The starting design was a 67-residue minibinder, two helices followed by an aspartate-rich tail, set against dephospho-CoA kinase from a Bacteroidales bacterium. The effects described here, like the structures, are what a structure prediction model expects, and real binding may differ.

Target sequence: MMEVLVVTGGIGSGKSEVCRILERNGLKAQYNADSKVKELYASCPDLLEKIEEKLQSPVRDSEGRFRPQLLAARIFSDEEALAAVESIVFPALMEDFKAFARKYEASGIIVFESATVLEKPQFEGFGDKIVLVDAPVALRLDRACARDGADREAVKARMQNQKLMNALSEGASDPRIDAVIVNDSTVAVLEDRVDKIMSDLFGDWRKYSTINNK

Starting binder sequence: PSEEKRKEFYEIIRELEKPLRKALRKVESGDASEEEIEKAKRFYERFEYVYRFMRSFYFGDDDDDDD

The binder's second helix made most of the contacts. One face lay on a largely hydrophobic target surface running from Phe66 to Phe76, with Tyr41 alongside, while another met the target helix bearing Arg158, Asn161 and Met165. The binder's first helix also reached target Phe76 and Leu164, and its tail lay near target Gly14, Lys15, Ser16 and Arg147. Each step was compared with the parent sequence, the best design up to that point.

The first step was Pro19Leu, and the predicted change in binding was essentially nil. Pro19, in the first helix, had rested on target Phe76, whereas leucine found no lasting partner. Leucine usually suits a helix better than proline, but neither that nor the lost contact made an evident difference, and the substitution was not kept.

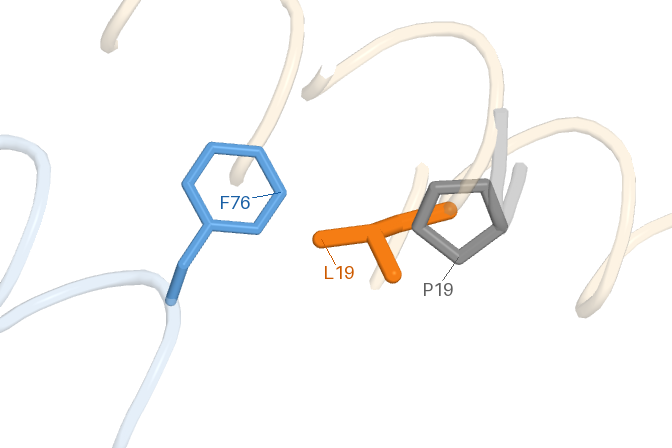
Pro19Leu beside target Phe76, with the old side chain in gray, the new one in orange and the target's residues in blue. Dashes in these pictures mark polar contacts in a single prediction; the text counts only contacts that most of the models share.

With Glu28Ala, the target was expected to find the binder an unchanged partner. Glu28, also in the first helix, had leaned on target Leu164, which the short alanine only grazed. A glutamate can offer a leucine little beyond its methylene groups, so there was probably little to lose. The parent sequence stood.

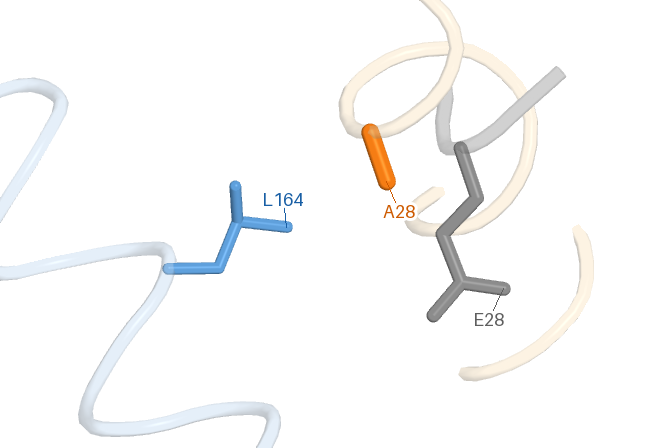
Glu28Ala next to target Leu164.

Arg6His and Lys41Phe together compromised predicted affinity. The hydrogen bond from binder position 6 moved from the backbone of target Asp148 to that of Gly149. In the second helix, Lys41 had lain along target Met165 and Leu168, but phenylalanine kept only Met165. A rigid ring may follow that surface less well than a flexible chain, though either substitution could have been responsible. Both were dropped.

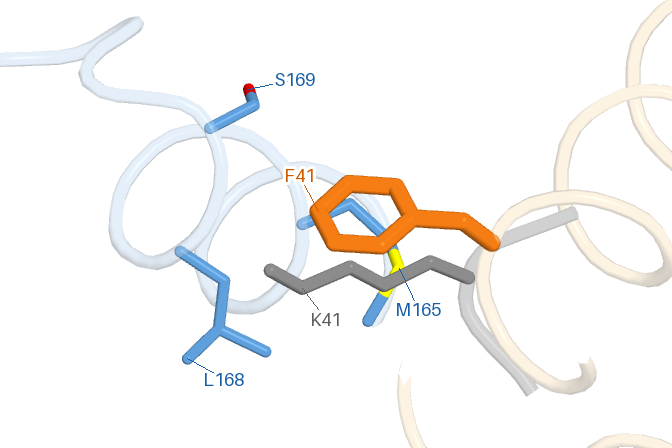
Lys41Phe with target Met165, Leu168 and Ser169.

For Tyr44Asn with Phe47Tyr, both in the second helix, the model showed no real change in binding. Tyr44 had covered target Asn161, Gln162 and Met165, and the smaller asparagine held only Met165. Tyr47 preserved the contact with target Phe76 and added Arg158. Loss and gain may have cancelled, or both may have been minor, and neither substitution was retained.

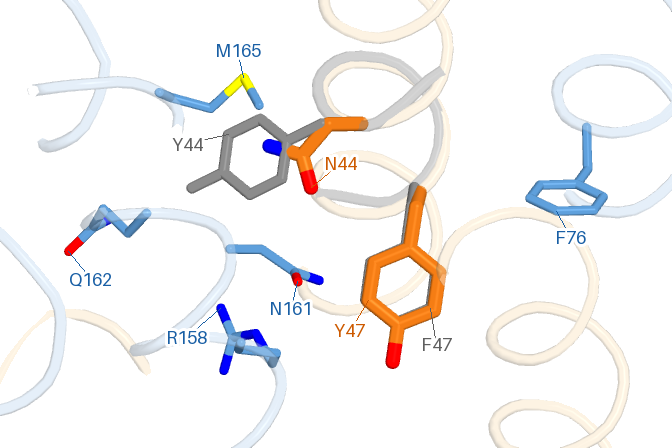
Tyr44Asn and Phe47Tyr among target Phe76, Arg158, Asn161, Gln162 and Met165.

Once Arg21Lys and Val50Arg were introduced, the binder was predicted to be a looser partner. It could no longer be placed with confidence, so the new contacts could not be read. Arg21 had had no regular contact with the target, while Val50 had sat against target Ala72 and Ile75. Forcing a long, charged side chain into that hydrophobic spot was the likelier cause, and the pair was discarded.

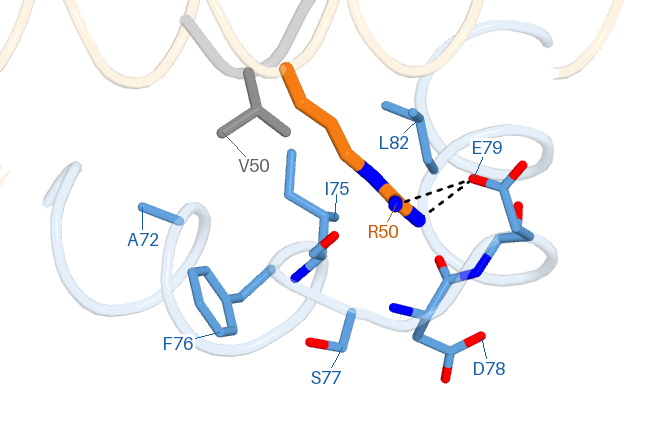
Val50Arg with target Ala72, Ile75, Phe76 and their neighbours.

The Arg14Asn and Met54Ser substitutions spared predicted affinity. Asn14 gave up the first helix's salt bridge to target Asp151. Met54 had spanned target Pro68, Gln69 and Ala72, whereas serine merely brushed Pro68. Binder Ile12 and Phe53 picked up Gln69 and Ala72 respectively, which may have compensated. The parent sequence was left as it was.

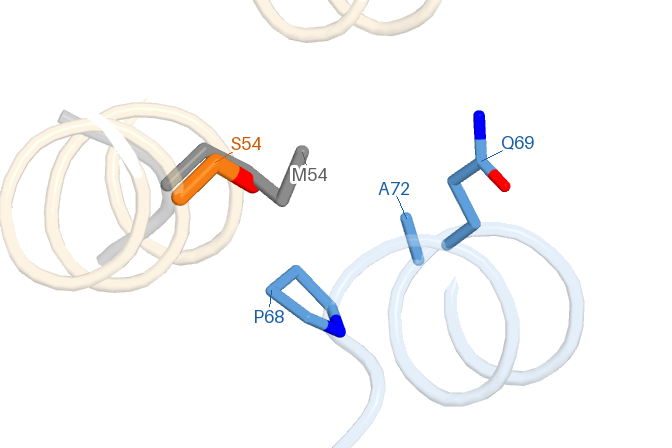
Met54Ser beside target Pro68, Gln69 and Ala72.

Leu24Ser with Asp64Glu came next, and computed binding stayed about level. In the first helix, Ser24 traded packing on target Asn161 and Leu164 for a hydrogen bond to Asn161. In the tail, Asp64 had sat near the like charge of target Asp148, while Glu64 only skimmed Arg147. Exchanging one acid for another in a loop might well matter little. Neither was carried forward.

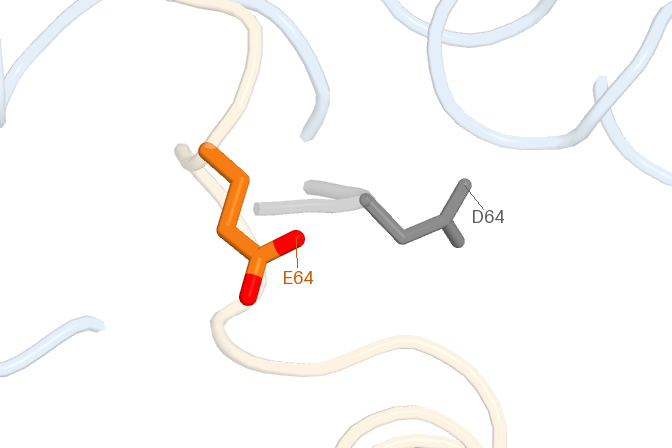
Asp64Glu, with the old binder laid onto the new pose and no target residue near enough to be drawn.

With Leu16Tyr, the target was predicted to find the binder a tighter partner. Leu16, in the first helix, had touched only target Phe76, and tyrosine kept that contact while extending to Ala72. A broad aromatic ring can cover more of a helix surface than leucine, which plausibly explained the gain. Binder Phe53 also shifted from target Tyr41 toward Ala72, and binder Phe57 reached Ala42. This design became the parent sequence.

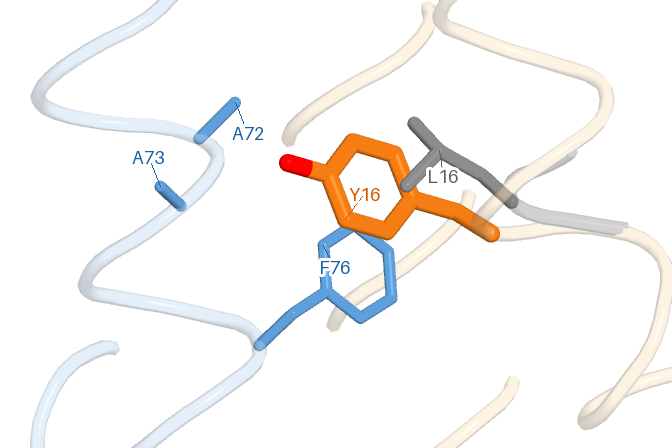
Leu16Tyr with target Ala72, Ala73 and Phe76.

For Asp65Glu, the expected effect on binding was negligible. This tail aspartate had had no consistent partner, and the longer glutamate reached target Ser16. A light contact from a presumably mobile tail seemed to be worth little, and the substitution was set aside.

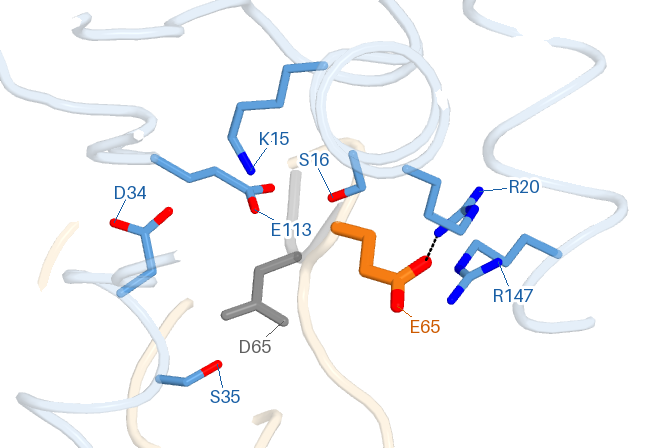
Asp65Glu with target Lys15, Ser16, Arg20, Arg147 and nearby residues.

Combining Leu24Ser with Tyr49Leu gave a looser partner in the prediction. Ser24 again hydrogen-bonded to target Asn161. Tyr49, in the second helix, had hydrogen-bonded to target Tyr41 and nestled against Ile75, Leu82, Val85 and Glu86, of which leucine retained only Leu82. Since Leu24Ser had been tolerated in an earlier pairing, suspicion fell on Leu49, which probably underfilled this site. Both were rejected.

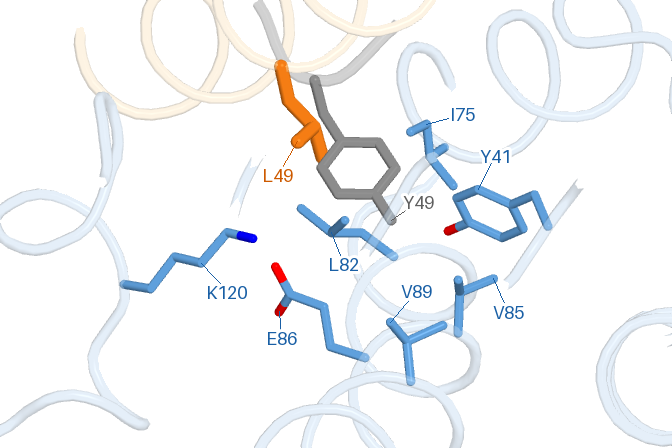
Tyr49Leu among target residues including Tyr41, Ile75, Leu82, Val85 and Glu86.

The Phe53Leu and Asp65Glu substitutions boosted predicted affinity. Phe53, in the second helix, had lain against target Phe66, Pro68, Leu71 and Ala72, while leucine settled against Tyr41 and Phe66. Glu65 now formed a backbone hydrogen bond with target Arg147. Asp65Glu alone had done little on the same parent sequence, which pointed to Leu53, by itself or in combination. The contacts did not make the advantage obvious, though a branched side chain may have fitted better among the target's rings. Both entered the parent sequence.

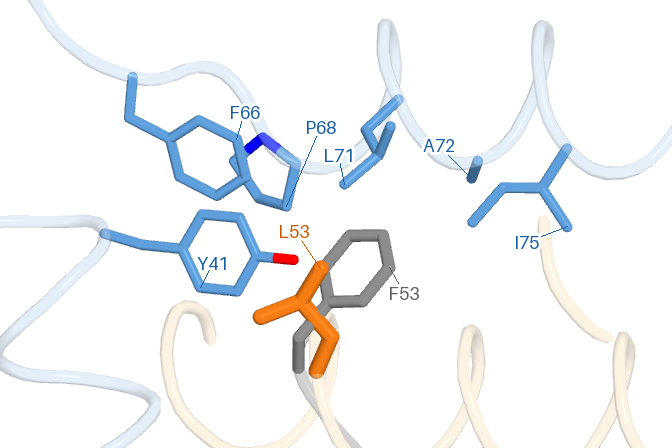
Phe53Leu with target Tyr41, Phe66, Pro68, Leu71, Ala72 and Ile75.

For Tyr44Leu with Glu48Asp, the predicted change in binding was an increase. Leu44 kept target Asn161 and Met165 and exchanged polar Gln162 for Leu164, a natural match for an aliphatic side chain. One turn along the helix, Asp48 preserved the salt bridge to target Arg158, hydrogen-bonded to Gln162 and touched Met165, although it came near the like charge of Glu119. Binder Glu17 also gained a hydrogen bond to target Asn161. The pair seemed to divide the nonpolar and polar parts of this surface between them, but their contributions could not be separated. Both were carried forward.

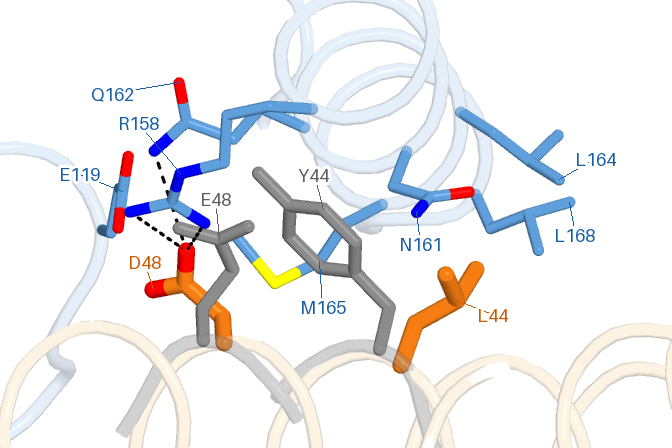
Tyr44Leu and Glu48Asp with target Glu119, Arg158, Asn161, Gln162, Leu164, Met165 and Leu168.

Given Tyr49Phe and Ser56Leu, the target was expected to find much the same partner. Phe49 lost the hydrogen bond to target Tyr41 but stayed on Ile75 and Leu82. Leu56 met target Lys38 as serine had, including a backbone hydrogen bond that needs no particular side chain. Set beside the Tyr49Leu result, this suggested that the ring at position 49 mattered more than its hydroxyl. The parent sequence was unchanged.

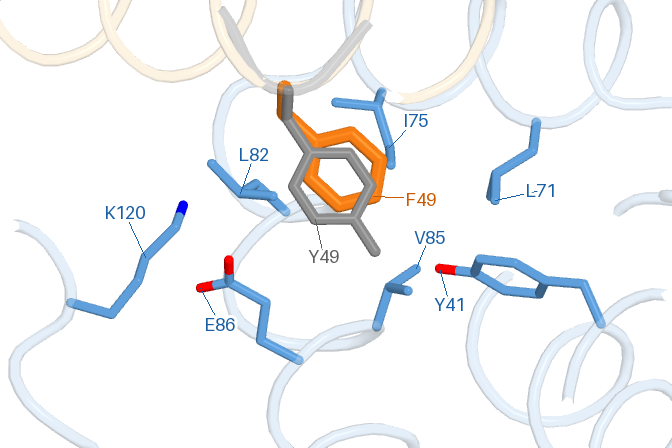
Tyr49Phe among target residues including Tyr41, Ile75 and Leu82.

The Leu53Glu substitution severely compromised predicted affinity. In the parent sequence, Leu53 was by now enclosed by target Tyr41, Phe66, Pro68, Leu71 and Ala72. Glutamate made only glancing contacts in the area, and distant hydrogen bonds from binder Tyr10, Glu17 and Asp48 vanished too. Burying a carboxylate carries a heavy desolvation cost, which probably unsettled the whole interface. Leucine stayed.

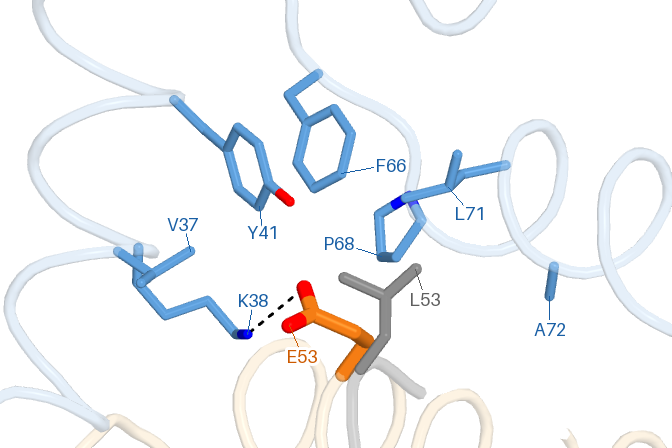
Leu53Glu with target Val37, Lys38, Tyr41, Phe66, Pro68, Leu71 and Ala72.

For Arg21Lys on its own, the computed change in binding was close to none. Neither side chain engaged the target steadily, and the positive charge was conserved. Although the parent sequence had since changed, this strengthened the case against Val50Arg in the earlier pair. The lysine was not adopted.

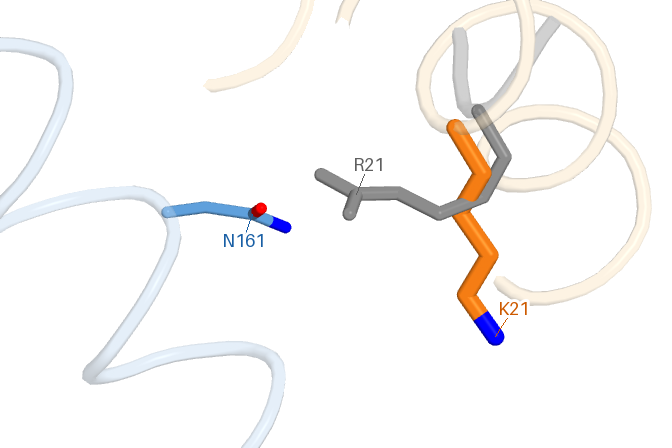
Arg21Lys near target Asn161.

With Arg21Glu and Asp63Ser, the model made the binder a looser partner. Position 21 remained without a stable contact, and in the tail a faint touch on target Arg147 became a faint touch on Ser16. Binder Tyr10 and Glu17 lost their hydrogen bonds to target Asp148 and Asn161. Altered charge may have acted indirectly, but the contacts at the substituted positions did not explain the decline. Neither was kept.

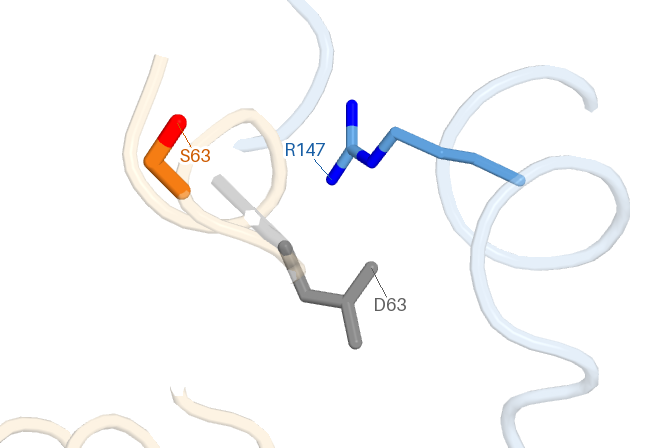
Asp63Ser near target Arg147.

The best design overall therefore carried Leu16Tyr, Tyr44Leu, Glu48Asp, Phe53Leu and Asp65Glu. It was predicted to bind far better than the starting design, and its interface was modelled with confidence.

Final binder sequence: PSEEKRKEFYEIIREYEKPLRKALRKVESGDASEEEIEKAKRFLERFDYVYRLMRSFYFGDDDDEDD

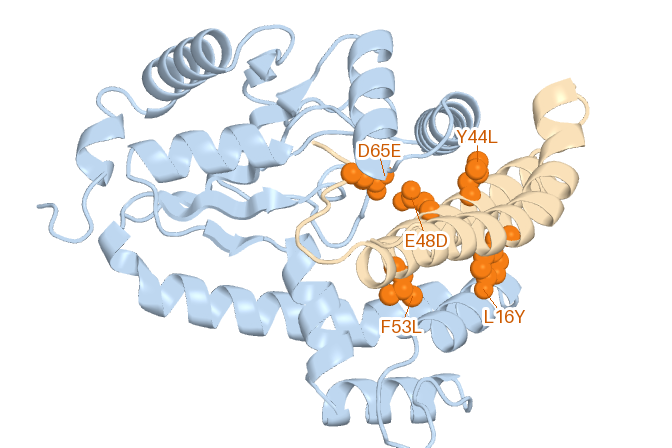
The final complex, with the target in pale blue, the binder in pale orange and the side chains that differ from the start as orange spheres.

The predictions favored, above all, close hydrophobic coverage of the target surface around Tyr41 and Phe66 to Phe76. That meant leucine at binder position 53, a small nonpolar residue such as valine at 50, an aromatic ring at 49 against target Ile75 and Leu82, and tyrosine at 16 over target Ala72 and Phe76. Against the target helix from Arg158 to Met165, they favored Leu44 and Asp48 as a pair. Binder positions 14, 19, 28, 54 and 56 tolerated the substitutions tried, as did tail positions 64 and 65, which were only tested with acids. The things to avoid were a charge at 53 and probably at 50, loss of the ring at 49 and, with the cause less clear, the pairings of His6 with Phe41 and Glu21 with Ser63.